The starting design is an antibody Fv that sits against two helices and a neighbouring strand of Doc toxin (death on curing protein) from Cyclobacteriaceae. All structures and binding outcomes here are computed predictions, not laboratory measurements.

Target: MEVRFSEWAKICLKEIYDHYSEEASPEKATEIVNKIIDRAETLDNYPDRGRVEDDLISLGKGHRYLQEYHYKIIYKVDSEIVIVTDIFSNYQKPTKKPKRNK

Starting design: VH: QVQLVQSGAEVKKPGASVKVSCKGSGYDFDFPFLHWVRQAPGQRLEWIGEILNGLRYIKYNQKFKGRVTLTVDISASTAYMELSSLRSEDTAVYYCARLWFENGVSFFDIWGQGTLVTVSS VL: DVVMTQSPLSLPVTPGEPASISCRSSQSLVNDSGNTTLNWYLQKPGQSPQLLIYGASNRFSGVPDRFSGSGSGTDFTLKISRVEAEDVGVYYCMQSLELPYTFGQGTKVEIK

Structure prediction before any mutation:
């Protein structure tokens, strides 16, 4: 399977990068964002390995997640493609997820 | 002001490779979503691929799979596109372009000046 | 792949007169957030493309207000209310809904 990031998920990667680049260093930001990307790319072989995302069950699209650092990597399977729809901090309020993952 | 400046025109023979550079300048080049697009003479624009600067996220148009490689040198603020096994139909102007996002829509807001690659016997 | 189709492909114009360019997509360009992912570019002679309109109707910064875009779903229109000599070139619509991003054939606008 191919793993793709939605346009919104790419923006989430940029925001995470900017955060750690400011709070630590560009080198640390690169390390963290690449770990998130690598974690998501593992879904190419085992797309069902993530847990069901309980906060998105009402959308009915089979959203699942993997964890890396304090981030949830939220994804769905669409035909033969795994789509990462969001990268969400565990500290964000759940009500933000439904709009971001439609 | 952000600018993308590309390397100069190239003339190549079939079977060779070409590597086009795209140097960013200005205050906002720190983390660009950089894309490559080409335009053969008299043809429409054609998307080649995308790379997130300095990260392992790279996607290619399947048309070019196995022949194109995108890379970035962060310290030089320069992106590269390498196309191998050149054919005459690869004759085109090659552009780098920055993807921007506003109001829920992605678009290319900044383009390089283009690099003409001519493939001829 | 999303197919983008423009008409007309050639549009000779008289300065001061209006011009209208049509673009149709093979599928709806409305994304999951309800935004229309249709963009318009102008490529002037010897230049790289430049953005005119994003999201079907939003004028990009610095673009004159004689340019306007409209449409939704699969049918889109770019209008130039009063064509000026500097408006000559090839106009392209582009979809940014999904990869690969795709462009229309182009509409060449030239002075009669």
């Amino acid at each position: 399977m191919e793993v793709r990031f939605s346009e919104w998920a790419k923006i989430c990667l940029k925001e995470i990068y900017d955060h750690y680049s400011e709070e630590a260093s560009p080198e640390k930001a690169t390390e963290i964002v690449n770990k998130i990307i690598d974690r998501a790319e593992t879904l190419d072989n085992y797309p069902d390995r993530g847990r069901v995302e309980d906060d998105l069950i009402s959308l009915g699209k089979g959203h699942r997640y993997l964890q890396e650092y304090h981030y949830k990597i939220i994804y769905k399977v669409d035909s033969e493609i795994v789509i990462v729809t969001d990268i969400f901090s565990n500290y964000q309020k759940p009500t933000k997820k439904p709009k971001r993952n439609k | 002001q952000v600018q993308l400046v590309q390397s100069g025109a190239e003339v190549k023979k079939p079977g060779a490779s070409v590597k086009v550079s795209c140097k960013g300048s200005g205050y906002d080049f720190d983390f660009p979503f950089l894309h490559w697009v080409r335009q053969a003479p008299g043809q429409r624009l054609e998307w080649i691929g995308e790379i997130l600067n300095g990260l392992r996220y790279i996607k290619y148009n399947q048309k070019f799979k196995g022949r194109v490689t995108l890379t970035v040198d962060i310290s030089a603020s320069t992106a590269y596109m390498e196309l191998s096994s050149l054919r005459s139909e690869d004759t085109a102007v090659y552009y780098c372009a920055r993807l921007w996002f506003e109001n829920g829509v992605s678009f290319f807001d900044i383009w390089g000046q283009g690099t003409l690659v001519t493939v001829s016997s | 792949d999303v197919v983008m189709t423009q008409s007309p492909l050639s549009l000779p114009v008289t300065p001061g007169e209006p011009a209208s360019i049509s673009c149709r997509s093979s599928q709806s360009l409305v994304n999951d957030s309800g935004n229309t992912t249709l963009n318009w570019y102008l490529q002037k002679p010897g230049q790289s493309p430049q953005l005119l309109i994003y999201g079907a109707s939003n004028r990009f910064s610095g673009v004159p207000d004689r340019f306007s875009g409209s449409g939704s779903g699969t049918d889109f229109t770019l209008k130039i209310s009063r064509v000026e000599a500097e408006d000559v070139g090839v106009y392209y619509c582009m979809q940014s809904l999904e990869l690969p991003y795709t462009f229309g054939q182009g509409t060449k606008v030239e002075i009669k």

Residues are numbered sequentially along each chain, not by an antibody scheme. On one target helix, Glu7 takes hydrogen bonds from heavy-chain Ser106 and light-chain Tyr101, while Lys10 forms a salt bridge with heavy-chain Glu50. The binder's CDR-H2 loop also runs along the second helix, from Thr30 to Glu41, and reaches the strand at Val3 and Phe5. Each round starts from the best design so far, the parent sequence.

## Round 1: heavy-chain F31G

Heavy-chain Phe31, in CDR-H1, has no steady target contact. With F31G, predicted binding goes up sharply, and the swap is kept.

Gly31 only grazes target Lys14 and Tyr17, but neighbouring heavy-chain Asp30 gains a hydrogen bond to Tyr17 and escapes the like charge of target Asp18. Light-chain Tyr101 adds a hydrogen bond to target Lys10. Removing the ring probably lets the loop settle more comfortably.

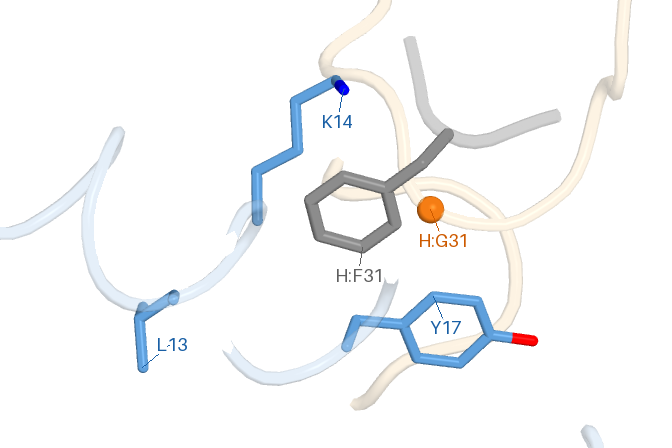
Heavy-chain F31G, with the old side chain gray, the new residue orange, and target Leu13, Lys14 and Tyr17 blue. Each close-up shows one of several predicted models, with close polar atoms joined by dashes; the text goes by what most predictions agree on, which may be fewer bonds.

## Round 2: light-chain T37Y and S96N

Light-chain Thr37, in CDR-L1, makes no lasting contact, and Ser96, in CDR-L3, brushes target Glu7. The double variant should bind more tightly than the parent sequence, so both swaps carry forward.

Tyr37 rests against Glu7, while Asn96 still only brushes it. Heavy-chain Trp100 now meets target Lys14, and light-chain Leu99 gains a backbone hydrogen bond to target Arg4. The gain may reflect these wider adjustments, and neither swap can be credited alone.

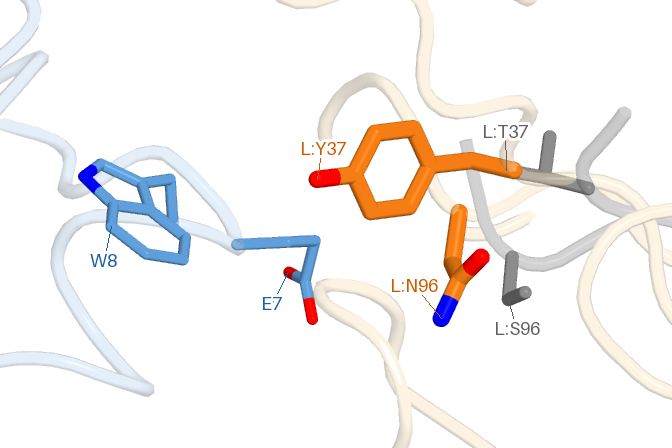
Light-chain T37Y and S96N beside target Glu7 and Trp8.

## Round 3: heavy-chain F33L and L55S

Heavy-chain Phe33, in CDR-H1, lies against target Lys10, and Leu55, in CDR-H2, nestles among target Tyr17, Thr30, Val33 and Asn34. By the model's reckoning, the variant is a weaker binder, and the parent sequence stands.

Leu33 keeps the Lys10 contact, but Ser55 only skims target Val33, Asn34 and Ile37. A small polar residue plausibly fills this partly hydrophobic patch poorly, though F33L may contribute.

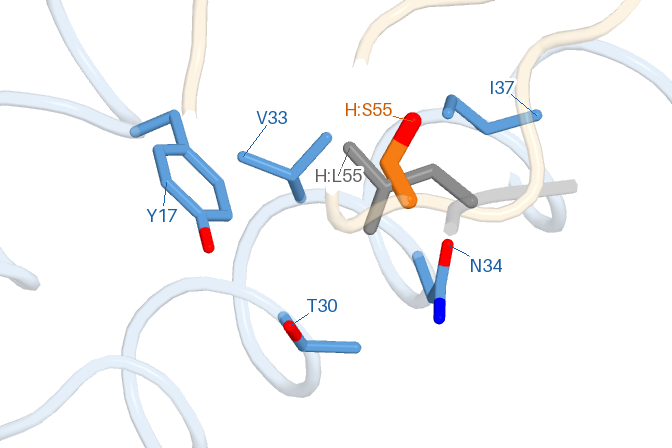
Heavy-chain L55S among target Tyr17, Thr30, Val33, Asn34 and Ile37.

## Round 4: heavy-chain R56A and F101G

Heavy-chain Arg56, in CDR-H2, holds target Asn34 through packing and a backbone hydrogen bond, and salt-bridges target Asp38. Heavy-chain Phe101, in CDR-H3, covers target Lys10, Ile11 and Lys14. Evaluated together, the swaps badly hurt predicted binding and are dropped.

Ala56 retains only the backbone bond, and Gly101 scarcely reaches Ile11. Heavy-chain Lys59 also loses its salt bridge to target Glu41. Giving up side-chain contacts on both helices at once is the likely cost.

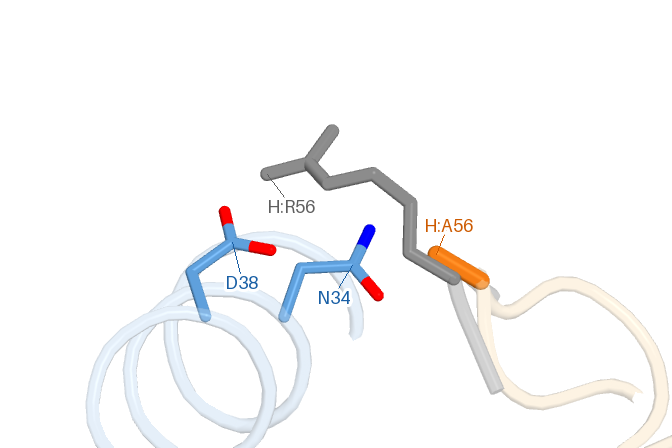
Heavy-chain R56A beside target Asn34 and Asp38.

## Round 5: heavy-chain P32N and R56I

Heavy-chain Pro32, in CDR-H1, just reaches target Lys14, while Arg56 engages target Asn34 and Asp38. The binder bearing both swaps is predicted to outperform the parent sequence, and replaces it.

Asn32 hydrogen-bonds to Lys14. Ile56 keeps the backbone bond and lies across target Asn34, Ile37 and Asp38. One or both gains apparently outweigh losing the salt bridge and the bond from heavy-chain Asp30 to target Tyr17.

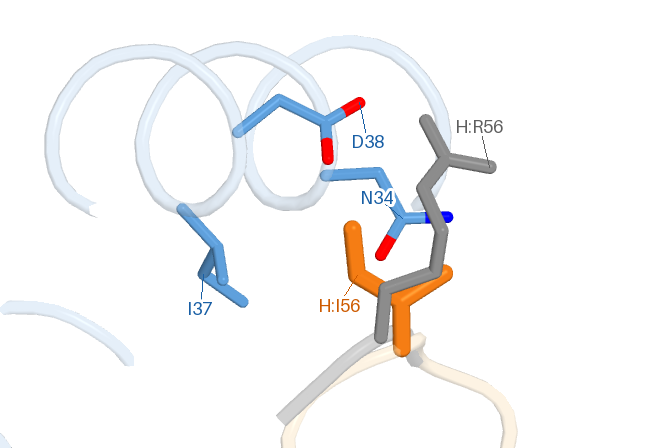
Heavy-chain R56I with target Asn34, Ile37 and Asp38.

## Round 6: heavy-chain G104W

Heavy-chain Gly104, in CDR-H3, lightly touches target Trp8 and Ile11. Built from the parent sequence, the G104W variant is predicted to be neither stronger nor weaker, and is not kept.

Trp104 leans on Trp8, and other contacts are unchanged. There seems to be room for a large ring here, but little reward.

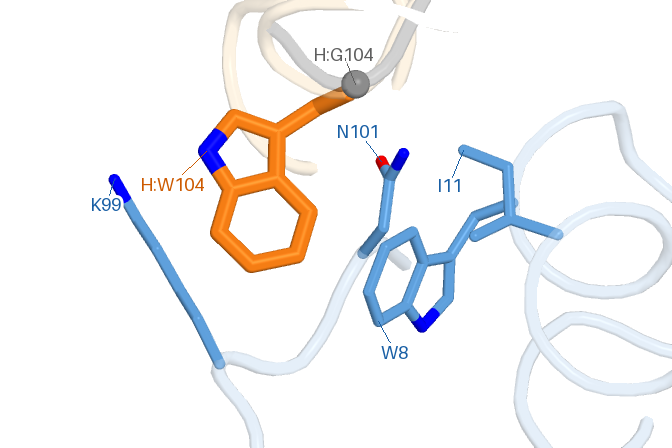
Heavy-chain G104W near target Trp8, Ile11, Lys99 and Asn101.

## Round 7: heavy-chain G31Q and light-chain Y101L

Heavy-chain Gly31 grazes target Lys14 and Tyr17. Light-chain Tyr101, in CDR-L3, presses on target Glu7 and hydrogen-bonds to both it and Lys10. With these swaps, computed binding goes down steeply, and both are discarded.

Gln31 gains packing and a hydrogen bond with Tyr17, but Leu101 has no steady contact. Leucine lacks the hydroxyl that links two charged target residues, a likely penalty, although added bulk at heavy-chain 31 may also hurt.

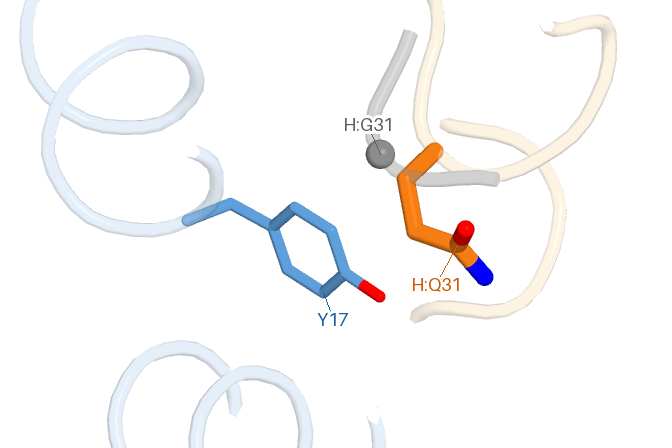
Heavy-chain G31Q beside target Tyr17.

## Round 8: light-chain L99R

Light-chain Leu99, in CDR-L3, makes a backbone hydrogen bond to target Arg4. The L99R variant should bind far less tightly than the parent sequence, so leucine stays.

The model cannot place this variant reliably, leaving its contacts unknown. A long, positive side chain near target Arg4 and Lys10 may cause repulsion or crowding, even though the original bond uses the backbone.

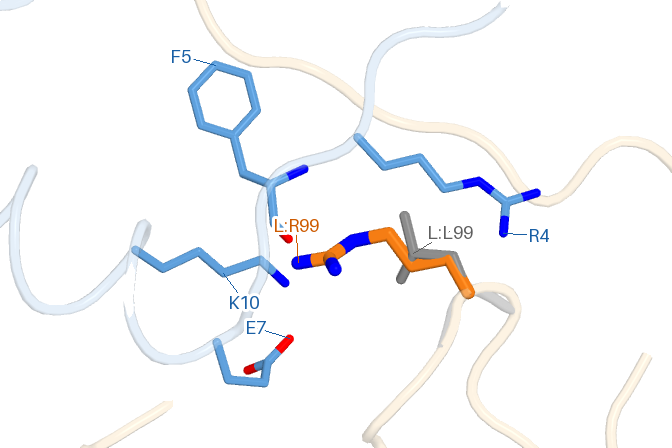
Light-chain L99R laid onto the parent sequence's pose, with target Arg4, Phe5, Glu7 and Lys10.

## Round 9: heavy-chain L52N and Y57T

In CDR-H2, Leu52 skims target Val33 and Ile37, and Tyr57 rests on target Phe5. By the model's reckoning, this variant is a much weaker binder, and it is set aside.

No trustworthy arrangement of the complex emerges. Both swaps remove nonpolar surface facing hydrophobic target residues, which could unseat the loop, but their effects cannot be separated.

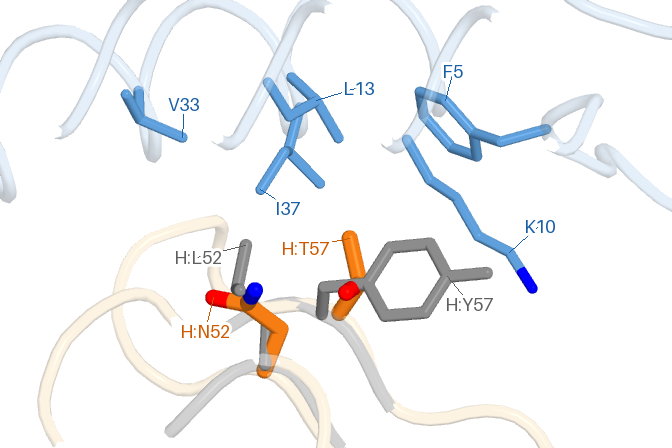
Heavy-chain L52N and Y57T laid onto the parent sequence's pose, with target Phe5, Lys10, Leu13, Val33 and Ile37.

## Round 10: heavy-chain F101D

Heavy-chain Phe101 spans target Lys10, Ile11 and Lys14. Evaluated alone, F101D neither helps nor hurts predicted binding appreciably, and phenylalanine stays.

Asp101 still touches Ile11 and forms a salt bridge with Lys14, which loses its contact with heavy-chain Trp100. Charge pairing probably compensates for lost packing, something the glycine of round 4 cannot offer.

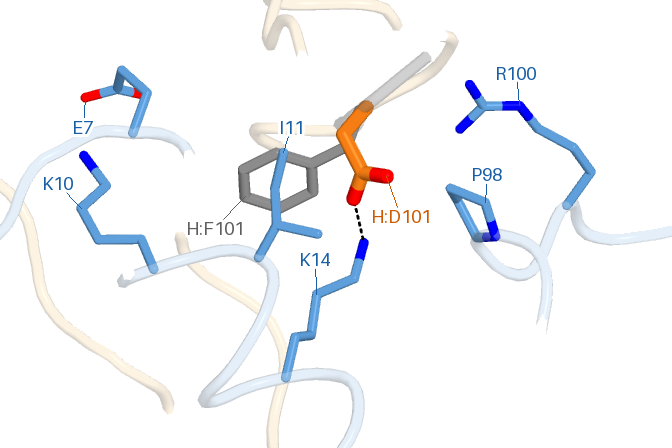
Heavy-chain F101D with target Glu7, Lys10, Ile11, Lys14, Pro98 and Arg100.

## Round 11: light-chain Y37S

Light-chain Tyr37 lies against target Glu7. The binder bearing Y37S is expected to perform like the parent sequence, which is retained.

Ser37 loses that contact, while heavy-chain Ser106 gains packing on Glu7. The tyrosine ring therefore looks dispensable here, despite arriving in a favorable pair in round 2.

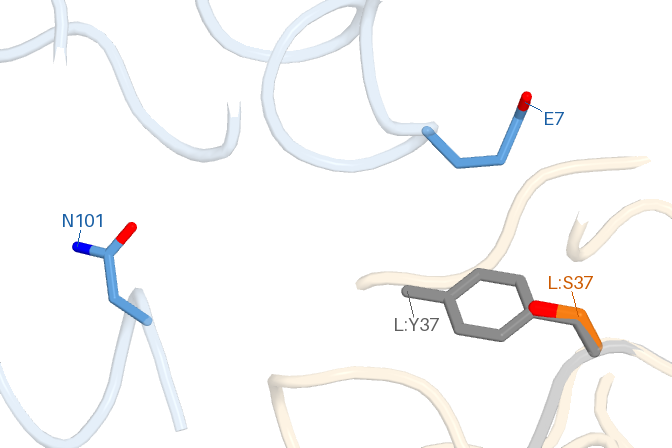
Light-chain Y37S near target Glu7 and Asn101.

## Round 12: heavy-chain I56V and light-chain Y37G

Heavy-chain Ile56 covers target Asn34, Ile37 and Asp38, and light-chain Tyr37 touches target Glu7. The variant built with both swaps is modelled as neither stronger nor weaker, and is not carried forward.

Val56 gives up Asp38 but keeps the backbone bond and the other packing, while Gly37 has no steady contact. A smaller branched side chain seems sufficient at heavy-chain 56.

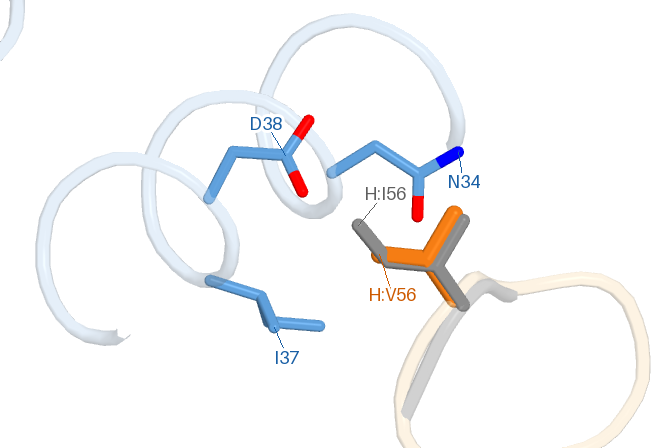
Heavy-chain I56V with target Asn34, Ile37 and Asp38.

## Round 13: heavy-chain G31A and H35Y

In CDR-H1, Gly31 brushes target Lys14 and Tyr17, and His35 just reaches target Lys10. With G31A and H35Y, predicted binding goes down, and the parent sequence stands.

Ala31 packs against Tyr17 and Tyr35 hydrogen-bonds to Lys10. However, heavy-chain Trp100 and Phe101 both lose Lys14, and heavy-chain Leu55 loses target Thr30. Either enlarged residue may be nudging the neighbouring loops out of place.

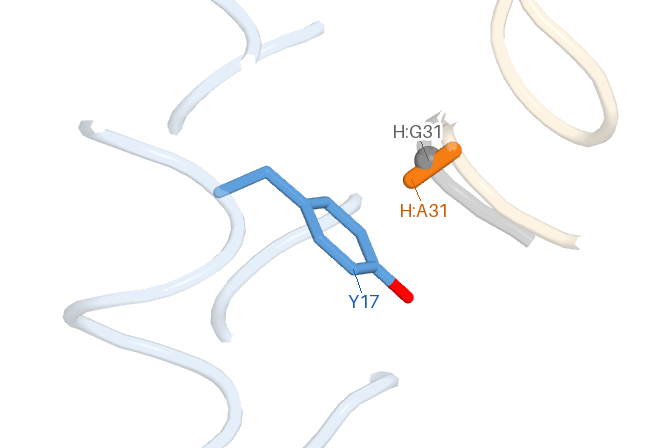
Heavy-chain G31A beside target Tyr17.

## Round 14: light-chain N35S and N96P

Light-chain Asn35, in CDR-L1, has no consistent target contact, and Asn96 grazes target Glu7. This variant should bind about as well as the parent sequence, which stays.

Ser35 remains uninvolved, Pro96 still grazes Glu7, and heavy-chain Ser106 adds packing there. Neither replaced side chain appears to carry much of the interface.

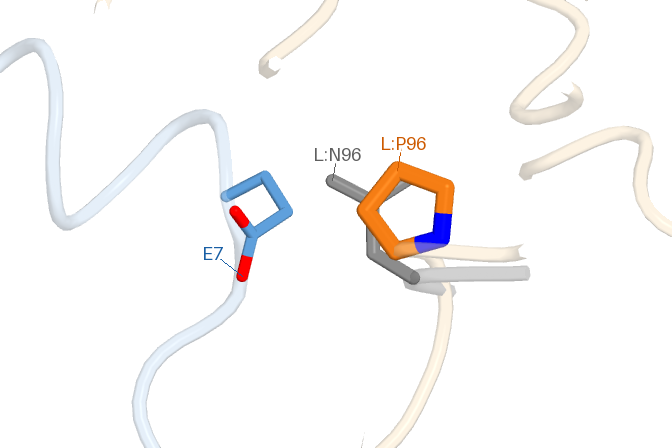
Light-chain N96P beside target Glu7.

## Round 15: heavy-chain F33T and S106R

Heavy-chain Phe33 rests on target Lys10, and Ser106, in CDR-H3, hydrogen-bonds to target Glu7. By the model's reckoning, the variant is a far weaker binder, and it is dropped.

Its placement is too uncertain to read contacts from. Arginine could pair with glutamate in principle, but may be too long for serine's space, while threonine may cover Lys10 poorly. Either could be responsible.

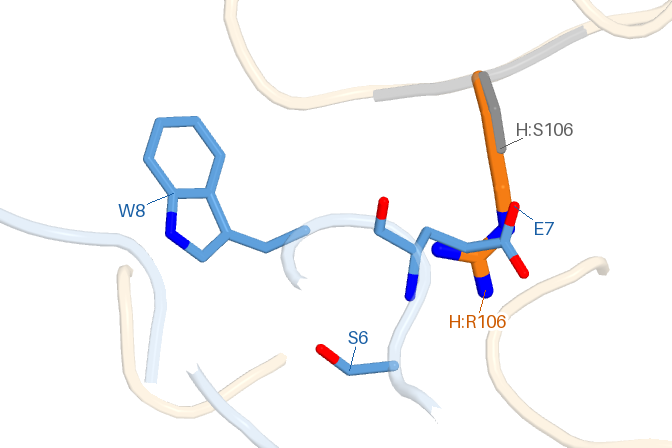
Heavy-chain S106R laid onto the parent sequence's pose, with target Ser6, Glu7 and Trp8.

## What this target wants

The best design is the round 5 variant, predicted to bind far better than the start. It carries heavy-chain F31G, P32N and R56I, with light-chain T37Y and S96N.

Final design: VH: QVQLVQSGAEVKKPGASVKVSCKGSGYDFDGNFLHWVRQAPGQRLEWIGEILNGLIYIKYNQKFKGRVTLTVDISASTAYMELSSLRSEDTAVYYCARLWFENGVSFFDIWGQGTLVTVSS VL: DVVMTQSPLSLPVTPGEPASISCRSSQSLVNDSGNTYLNWYLQKPGQSPQLLIYGASNRFSGVPDRFSGSGSGTDFTLKISRVEAEDVGVYYCMQNLELPYTFGQGTKVEIK

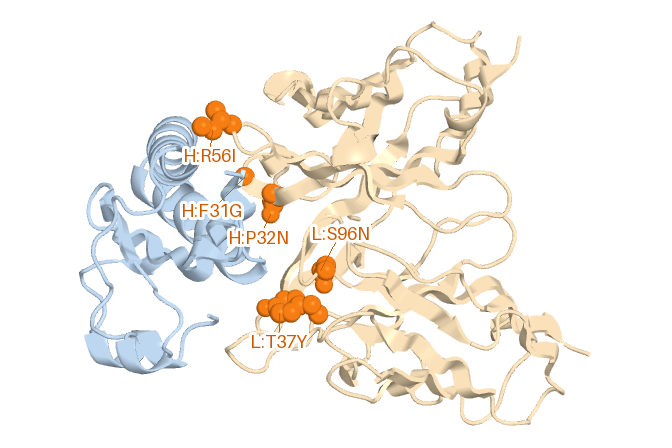
The final complex, with the target pale blue, the binder pale orange, and side chains that differ from the start as orange spheres.

The predictions favor a closely fitted polar centre around target Glu7 and Lys10: hydroxyls at light-chain Tyr101 and heavy-chain Ser106, an acid at heavy-chain Glu50, and packing from heavy-chain Phe33. Along the second helix and the strand, they favor nonpolar surface from heavy-chain Leu52, Leu55 and Tyr57, with isoleucine or valine at 56 and Lys59 paired with target Glu41.

Near target Lys14, the favored heavy-chain residues are glycine at 31, asparagine at 32, and phenylalanine or aspartate at 101. Heavy-chain 104 and light-chain 35, 37 and 96 tolerate the swaps tried on the final design.

The predictions argue against arginine at light-chain 99 and phenylalanine at heavy-chain 31. Less certainly, because the evidence comes from paired swaps, they also discourage enlarging heavy-chain 35 or 106, removing the tyrosine at light-chain 101, or trading CDR-H2's hydrophobic side chains for small polar ones.